# Reading a Nanobody Interface on the ParE Toxin

The target is ParE, the toxin of a parDE type II toxin-antitoxin system from Archaea. The binder is a nanobody, which holds its target mainly through three loops, CDR1 to CDR3.

The site poses a mixed chemical problem. Greasy strand residues (L64, L66, F77, F78) lie near a pair of acids on a helix (D14, D15) and a polar, basic loop (K49, H50). A binder has to satisfy all three. Which of its side chains matter, and how much change does each tolerate?

Nothing here was measured in a laboratory: the structures are computed, and each effect is called from a structure prediction model's own score for the interface.

Target sequence: MASGDQKFEVFLSDDALAALNGLDKPLRERVKKRLEALAMLRPARTLKKHPDVWVLEIGDYRALYLINKVAKTRTVFFIGSHKG

Starting binder sequence: DVQLVESGGGLVQPGGSLRLSCAYSGSSFIFMIIDWYRQAPGKERELVAGILWPRDIPADSTNYADSVKGRFTISRDSAKNTVYLQMNSLKPEDTAVYYCNAVLYVGVREDDYWGQGTQVTVSS

Predicted complex (target, then binder):
Amino acid sequence: MASGDQKFEVFLSDDALAALNGLDKPLRERVKKRLEALAMLRPARTLKKHPDVWVLEIGDYRALYLINKVAKTRTVFFIGSHKG
Amino acid sequence: DVQLVESGGGLVQPGGSLRLSCAYSGSSFIFMIIDWYRQAPGKERELVAGILWPRDIPADSTNYADSVKGRFTISRDSAKNTVYLQMNSLKPEDTAVYYCNAVLYVGVREDDYWGQGTQVTVSS
């Protein structure tokens, strides 16, 4: 693990995993690859009223996740339509 | 539907403390947001504090307005379906009707609910 560019472990909550597995296979694989990229740094966007809740945009979908800097984890708890 | 009931308001002297409760009825959700707002007469409703938690991760995200940081603490007790706002070092300018607001995500849509409010009055 590079110390200056911290690598994070990426976890999915049970709800997020169920949402991922419910997607059609082409979309599921695309979303899965984007989620794997969360191990790399550079969180960019948060919820407007909850700046500790991070957003990963994936086409028409978004993933919401929490970052624990001490444990070096990023935990995805929601995957859903960008408009939903 | 989610029902919200605020309680714990009242009259208190400056420097005193109150704990507000926001009880929410059971509904299925993937994550829940409870925000406390307040509105003084003649003023716009303003955000005071908020808490977001996923149902299946033991972690909360909290946020506070600058005017209440260090004095107010938001917390939850999921066994009681209740979010609390502990208000310490109260000032006359904290006088307002306090409302809880719930936003919950159930997989396909965002639902937004408001309580009826509880009066907090800080006066000597």

In the starting model, CDR1 and CDR2 make most of the contacts. Each mutant below is compared with the parent sequence, meaning the best design so far.

## 1. F31L/I57T

Problem: What would you expect if F31L/I57T were applied to the binder and then tested against the target? F31 sits in CDR1 and I57 in CDR2.

Solution: Expect weaker binding, with a large predicted loss. In the parent sequence, F31 packs against L64, F77 and F78, while I57 touches S13, T75 and F77. In the mutant, the model settles on no reliable placement for either new side chain. Leucine lacks the aromatic ring and threonine is more polar than isoleucine, so both may suit greasy neighbors less well. The pair cannot say which replacement costs more. The parent sequence stays as it was.

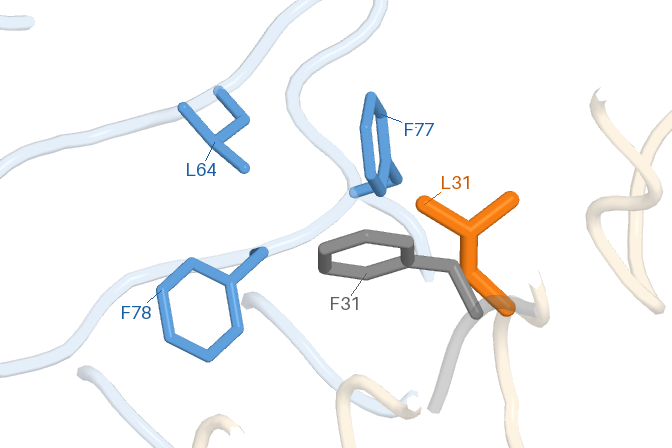
Close-up of F31L with target residues L64, F77 and F78; the old side chain is gray, the new one orange and the target's residues blue. Each close-up shows one of several predicted models, with close polar atoms joined by dashes; some don't hold up in repeat predictions, and the text doesn't count them.

## 2. G107Q

Problem: Evaluate the effect of G107Q on the affinity of the binder for the target. G107 is in CDR3 and has no side chain beyond a hydrogen.

Solution: No discernible effect on predicted affinity. G107 has no lasting contact with the target, and Q107 only grazes the target's F78. A longer polar side chain that finds so little to hold would plausibly change little. The replacement is not carried forward.

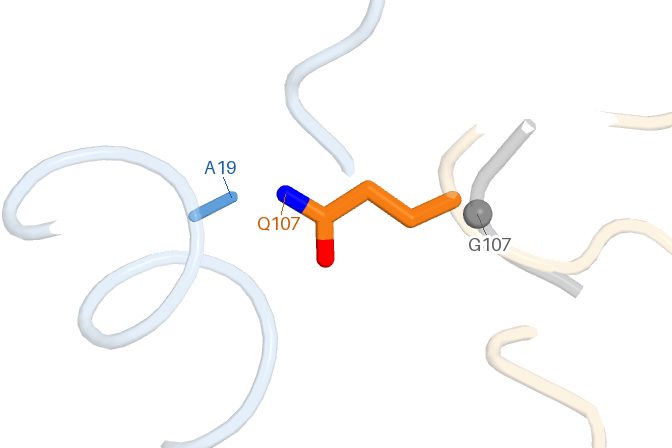
Close-up of G107Q with target residue A19.

## 3. I30Y

Problem: Consider I30Y in CDR1. Does it raise, lower, or preserve binding to the target?

Solution: It lowers predicted binding, by a plain margin. I30 packs on the target's D15 and F78, and Y30 does the same. The binder's Y105 even gains a contact with R62. The contact list therefore does not explain the loss; tyrosine's extra bulk may fit less comfortably here. The parent sequence is unchanged.

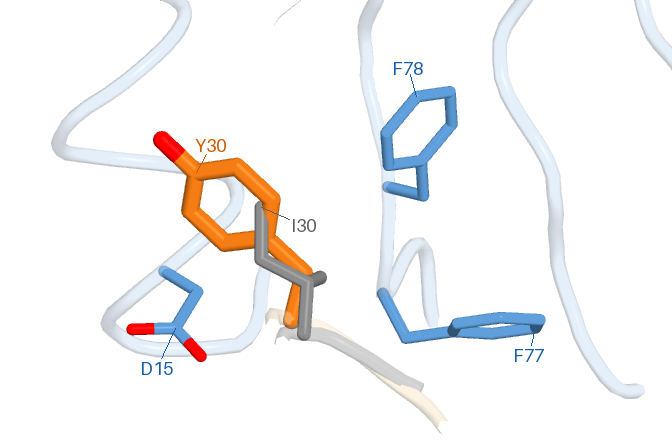
Close-up of I30Y with target residues D15, F77 and F78.

## 4. F31Q

Problem: Does the binder bind the target better with F31Q, which puts an uncharged polar side chain at this CDR1 position?

Solution: No, much worse, according to the prediction. F31 rests on L64, F77 and F78, three greasy target residues. The model cannot place Q31 with confidence. Glutamine's polar amide is probably a poor partner for such a surface. F31 remains in the parent sequence.

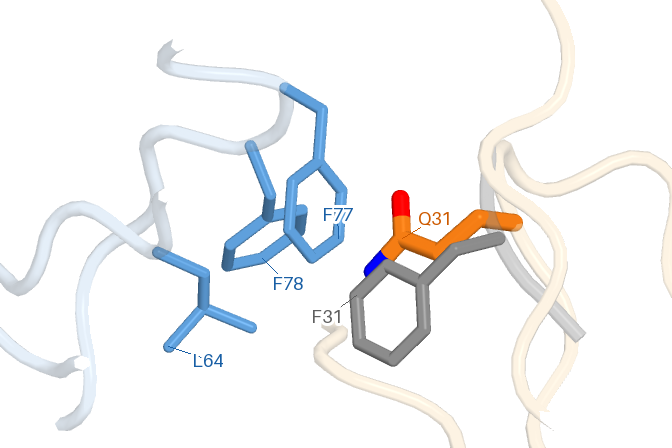
Close-up of F31Q with target residues L64, F77 and F78.

## 5. D35Y

Problem: What would you expect if D35Y were applied to the binder and then tested against the target? D35 lies at the end of CDR1.

Solution: Expect much weaker binding, as modelled. D35 hydrogen-bonds to the target's H50, whereas Y35 makes only slight contact with K49 and H50. Some contacts appear elsewhere: L52 reaches L66, S61 hydrogen-bonds to H50, and V108 meets G84. I57 lets go of T75. The gains do not offset the loss, perhaps because tyrosine is large and lacks aspartate's negative charge beside a basic loop. D35 is kept.

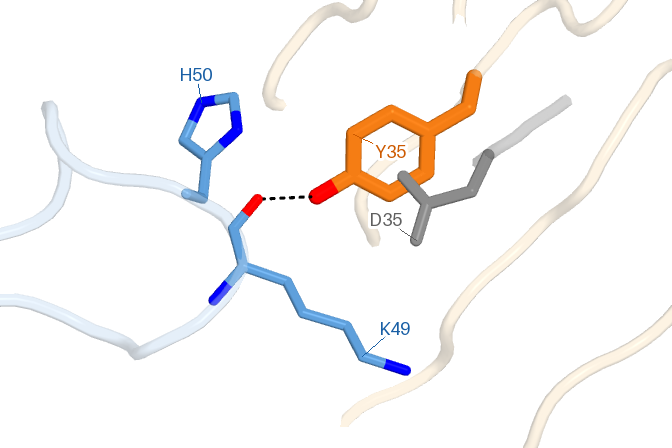
Close-up of D35Y with target residues K49 and H50.

## 6. I57D

Problem: Evaluate the effect of I57D on the affinity of the binder for the target. The replacement swaps a greasy CDR2 side chain for an acid.

Solution: Predicted affinity decreases sharply. I57 packs against S13, T75 and F77, but D57 has no placement the model trusts. A negative charge is likely to be unwelcome where a greasy side chain was covering F77. The parent sequence keeps I57.

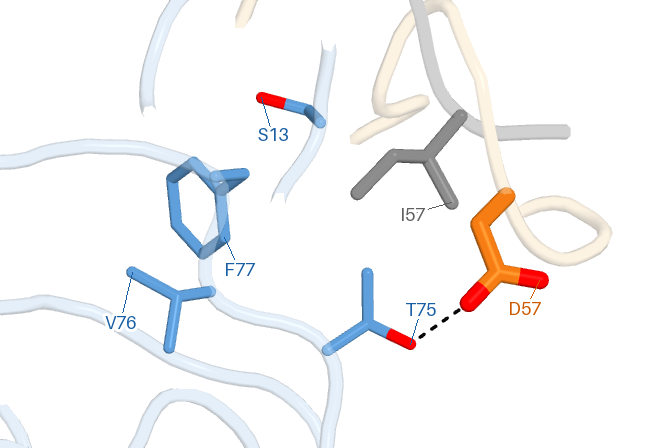
Close-up of I57D with target residues S13, T75, V76 and F77.

## 7. L52V

Problem: Consider L52V, a trim of one greasy CDR2 side chain to a shorter one. Does it raise, lower, or preserve binding to the target?

Solution: It lowers predicted binding, plainly but not drastically. V52 still touches H50, V53 and F77, as L52 does. Nearby, I57 loses F77, and D56 is no longer close to the like-charged D14. Valine is smaller, so it may fill the same space less fully. L52 stays.

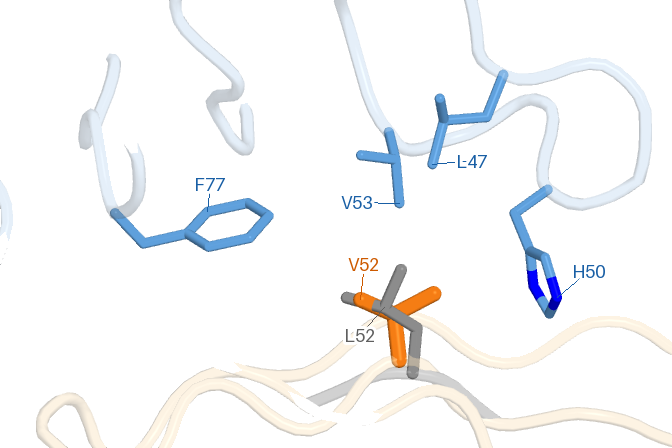
Close-up of L52V with target residues L47, H50, V53 and F77.

## 8. F31W

Problem: Does the binder bind the target better with F31W, which exchanges one aromatic side chain for a larger one?

Solution: No, far worse in the prediction. W31 keeps all three of F31's partners, L64, F77 and F78, and the binder's N63 gains a hydrogen bond to H50. The only listed loss is I57's contact with F77, which hardly accounts for so large a drop. Tryptophan's greater size may strain the fit. F31 stays in the parent sequence.

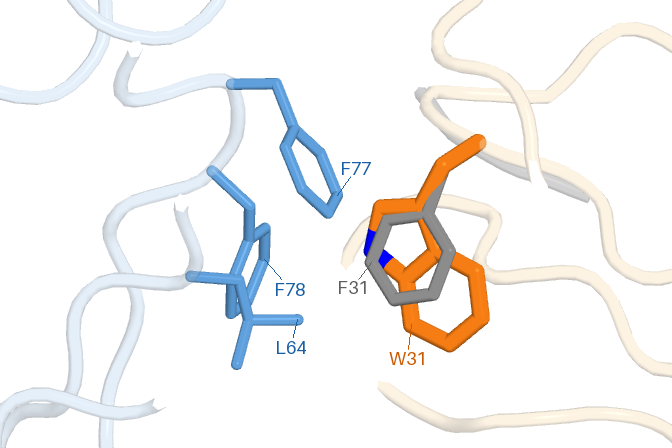
Close-up of F31W with target residues L64, F77 and F78.

## 9. I30V/P54E

Problem: What would you expect if I30V/P54E were applied to the binder and then tested against the target? I30 is in CDR1, P54 in CDR2.

Solution: Expect much weaker binding, going by the model. I30 packs on D15 and F78, and P54 on L66 and F77; neither replacement has a dependable placement. Glutamate brings charge to a greasy patch, which is a likely source of trouble, but the two changes were not separated. Neither is carried forward.

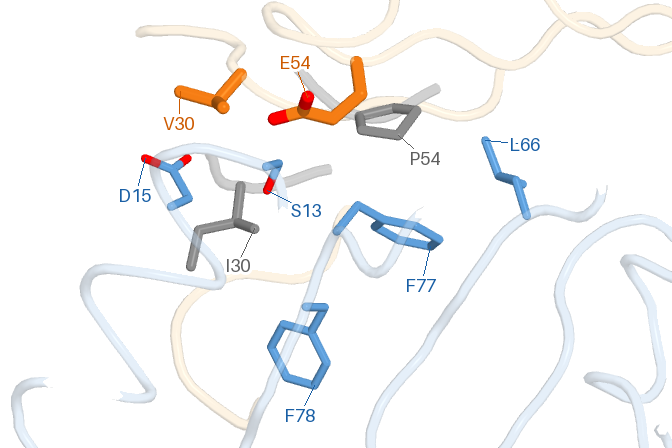
Close-up of I30V/P54E with target residues S13, D15, L66, F77 and F78.

## 10. G50S

Problem: Evaluate the effect of G50S on the affinity of the binder for the target. G50 is at the start of CDR2.

Solution: Predicted affinity increases, by a plain margin. G50 only skims H50, while S50 hydrogen-bonds to it. Around it, S61 also hydrogen-bonds to H50 and packs on it, and D35 moves from H50 to a salt bridge with K49. I33 loses H50 and Y37 loses K49. A small polar side chain beside a histidine plausibly helps. G50S joins the parent sequence.

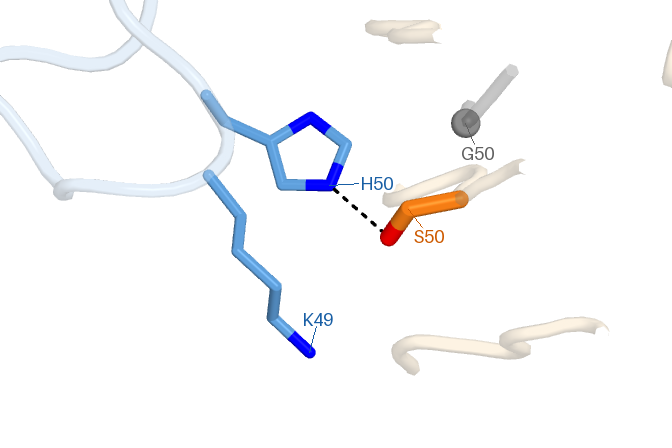
Close-up of G50S with target residues K49 and H50.

## 11. A59Y/G107Q

Problem: Consider A59Y/G107Q, one replacement in CDR2 and one in CDR3, on the parent sequence that now carries S50. Does the pair raise, lower, or preserve binding to the target?

Solution: It raises predicted binding, again plainly. A59 just reaches L66, whereas Y59 packs on both D52 and L66 and hydrogen-bonds to D52. Q107 makes only light contact with F78, G80 and S81. Tyrosine, with both a ring and a hydroxyl, can plausibly serve a greasy and a polar neighbor together. G107Q alone did little in the starting design, but A59Y was never tried alone, so the credit stays shared. Both are carried forward.

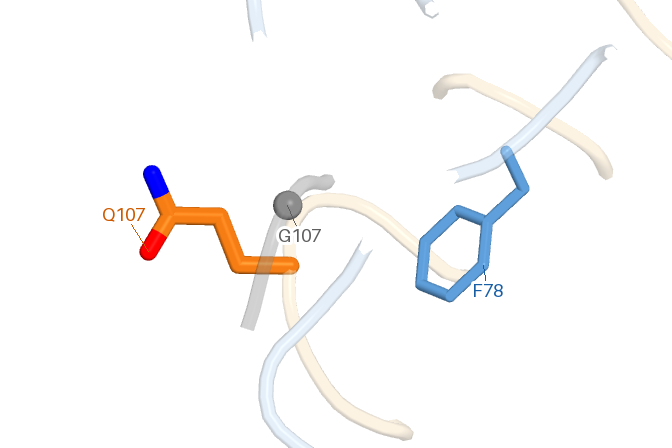
Close-up of G107Q with target residue F78.

## 12. V106M

Problem: Does the binder bind the target better with V106M, a change from one greasy CDR3 side chain to a longer, more flexible one?

Solution: Yes, better, as predicted, and by a plain margin. The reason is not obvious, since M106 brushes F78 just as lightly as V106 does. Next door, Q107 now packs on A19, while I57 gives up T75. These contacts do not settle why the mutant improves. M106 enters the parent sequence.

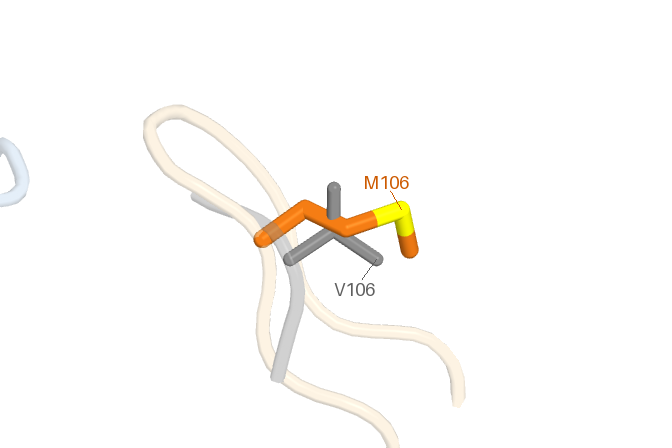
Close-up of V106M, with no target residue close enough to be drawn.

## 13. R55L/I57P

Problem: What would you expect if R55L/I57P were applied to the binder and then tested against the target? Both positions are in CDR2, on either side of D56.

Solution: Expect binding to be far weaker, the model suggests. R55 forms a salt bridge with D15 and packs on it; L55 has no lasting contact. P57 trades S13 for T75. D56, between them, also loses its hydrogen bond to the backbone of D15. Removing a positive charge that faces an acid is a likely cost, though the share due to I57P is unknown. The parent sequence holds.

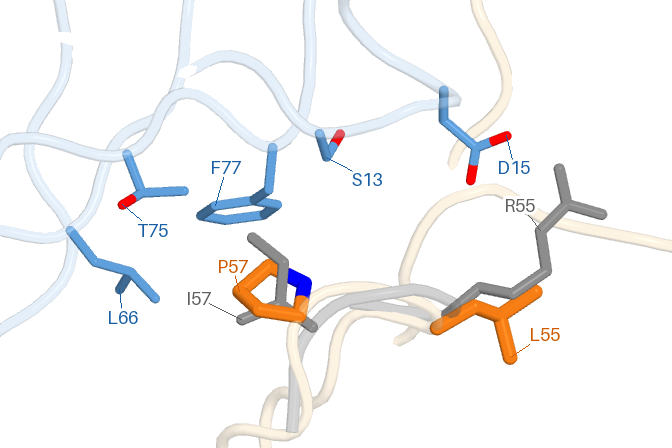
Close-up of R55L/I57P with target residues S13, D15, L66, T75 and F77.

## 14. L52H/D56Y

Problem: Evaluate the effect of L52H/D56Y on the affinity of the binder for the target. Both replacements fall in CDR2.

Solution: Predicted affinity decreases by a large margin. L52 packs on H50, V53 and F77. D56 hydrogen-bonds to S13 and to the backbone of D14 and D15, despite sitting near their like charges. The model places neither H52 nor Y56 reliably. Histidine is more polar than leucine, and tyrosine lacks aspartate's carboxylate, so either could contribute. Neither change is kept.

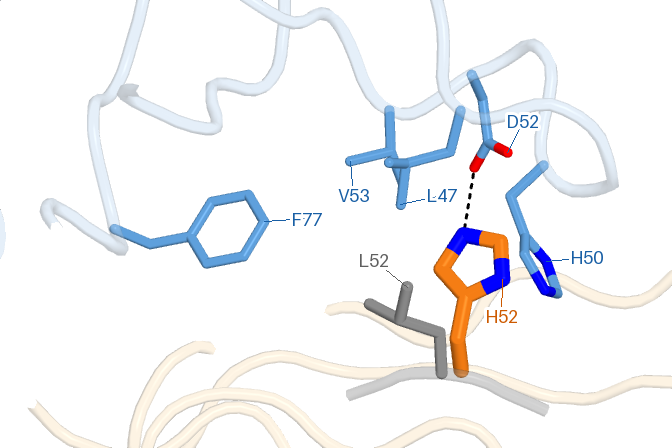
Close-up of L52H with target residues L47, H50, D52, V53 and F77.

## 15. S50I

Problem: Consider S50I, which puts a bulky greasy side chain where the parent sequence has serine. Does it raise, lower, or preserve binding to the target?

Solution: It lowers predicted binding severely. S50's hydrogen bond to H50 is gone, although I50 packs on K49 and H50. Y37 gains a hydrogen bond to K49, and S61 no longer packs on H50. Isoleucine cannot hydrogen-bond through its side chain, which probably matters beside these polar residues. S50 remains.

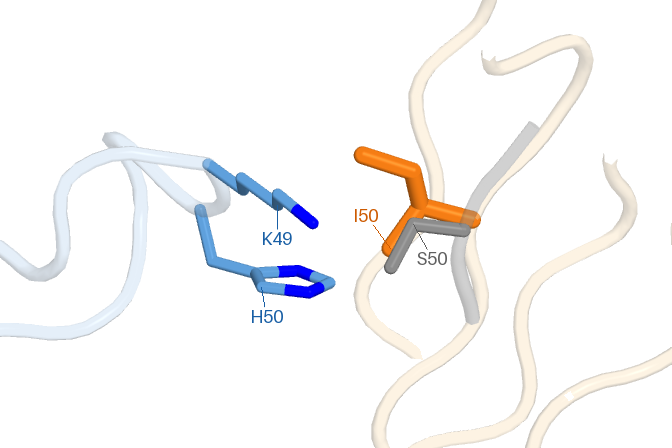
Close-up of S50I with target residues K49 and H50.

## 16. L52I

Problem: Does the binder bind the target better with L52I, which keeps the same atoms but branches them differently?

Solution: No, far worse by the model's estimate. I52 holds H50 and V53 but loses F77, and at a distance Q107 loses A19. Since the two side chains are equally greasy, shape is the likelier issue. L52 is retained.

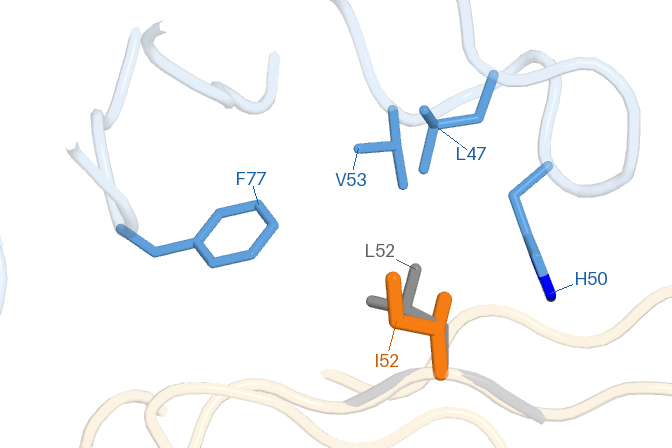
Close-up of L52I with target residues L47, H50, V53 and F77.

## 17. F31M/Q107L

Problem: What would you expect if F31M/Q107L were applied to the binder and then tested against the target? One replacement is in CDR1, the other in CDR3.

Solution: Expect weaker binding, with a plain predicted loss. M31 keeps L64 and F77 but not F78. L107 swaps A19 for L23 and retains the backbone-to-backbone hydrogen bond with S81. Y105 gains F78, while I30 loses D15. Methionine is greasy but not aromatic, which may weaken its hold; the pair leaves each share open. The parent sequence stands.

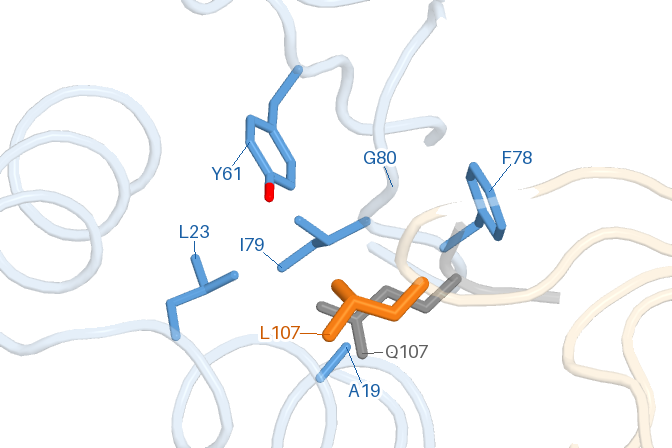
Close-up of Q107L with target residues A19, L23, Y61, F78, I79 and G80.

## 18. L52Y

Problem: Evaluate the effect of L52Y on the affinity of the binder for the target. The replacement sets a large aromatic side chain in CDR2.

Solution: Predicted affinity decreases, and by a lot. Y52 still packs on H50, V53 and F77, so its own contacts do not explain the result. Q107's contact with A19 disappears. Tyrosine is bulkier than leucine and may crowd the site. L52 is kept.

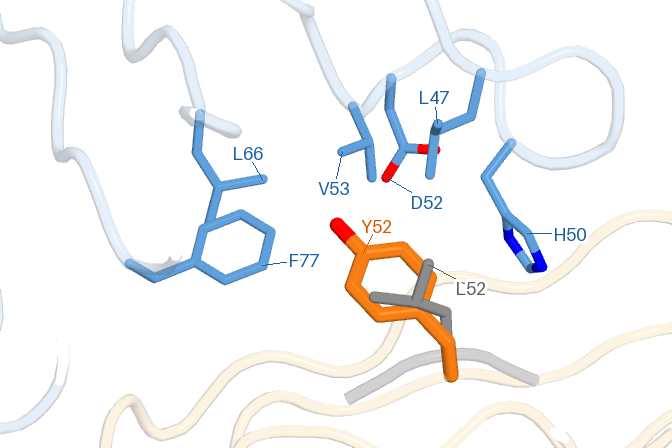
Close-up of L52Y with target residues L47, H50, D52, V53, L66 and F77.

## 19. F31Q in the improved parent

Problem: Consider F31Q once more, now on the parent sequence with S50, Y59, M106 and Q107. Does it raise, lower, or preserve binding to the target?

Solution: It lowers predicted binding by a large margin, as it did in the starting design. Q31 keeps no lasting contact, where F31 packs on L64, F77 and F78. Y105 and M106 both gain F78, and Y37 hydrogen-bonds to K49, but Q107 loses A19 and its backbone bond with S81. A polar side chain again seems unsuited to this greasy patch. The parent sequence remains the best.

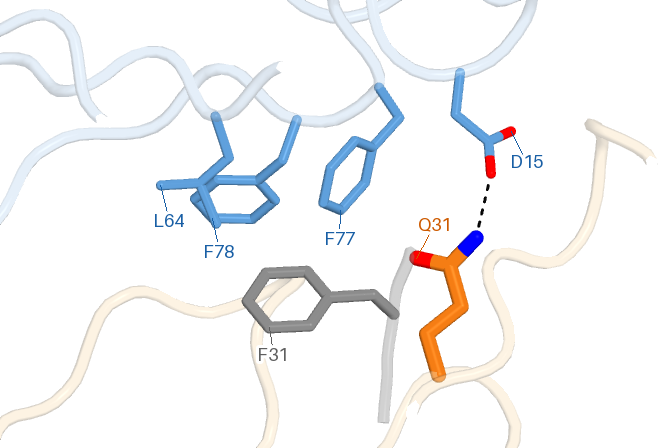
Close-up of F31Q with target residues D15, L64, F77 and F78.

## The best design

The best design carries G50S, A59Y, V106M and G107Q, and is predicted to bind far better than the starting one.

Final binder sequence: DVQLVESGGGLVQPGGSLRLSCAYSGSSFIFMIIDWYRQAPGKERELVASILWPRDIPYDSTNYADSVKGRFTISRDSAKNTVYLQMNSLKPEDTAVYYCNAVLYMQVREDDYWGQGTQVTVSS

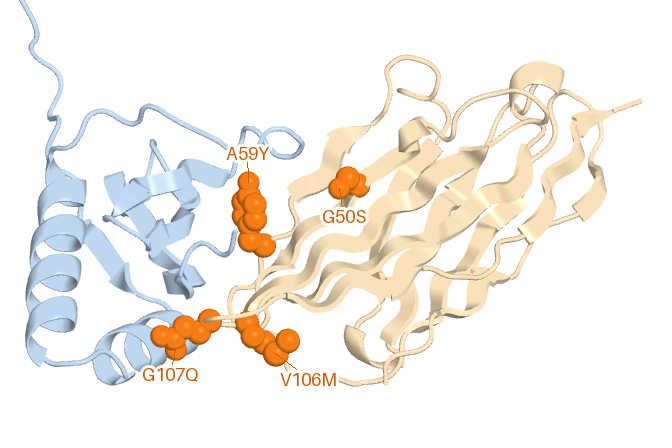
The whole final complex, with the target pale blue, the binder pale orange and the side chains that differ from the start shown as orange spheres.

## What this target wants from a binder

The predictions favor phenylalanine at position 31, against L64, F77 and F78. Glutamine fails there in two backgrounds, tryptophan fails despite keeping the contacts, and leucine and methionine fall short only in paired mutants.

Position 52 favors leucine itself: valine, isoleucine and tyrosine all lose, so being greasy is not enough. Position 57 favors isoleucine over aspartate; threonine and proline were tried only in pairs. At position 30, isoleucine is preferred to tyrosine.

Around K49 and H50, the predictions favor aspartate at 35 and a small polar serine at 50, better than either glycine or isoleucine. Facing the helix acids, R55 and D56 look useful, though each was changed only alongside another residue. Y59 is promising with the same caution, and the benefit of M106 remains unexplained.

What to avoid, then, is polarity or charge against the greasy strands, lost polar partners near H50, and the assumption that preserved contacts mean preserved binding.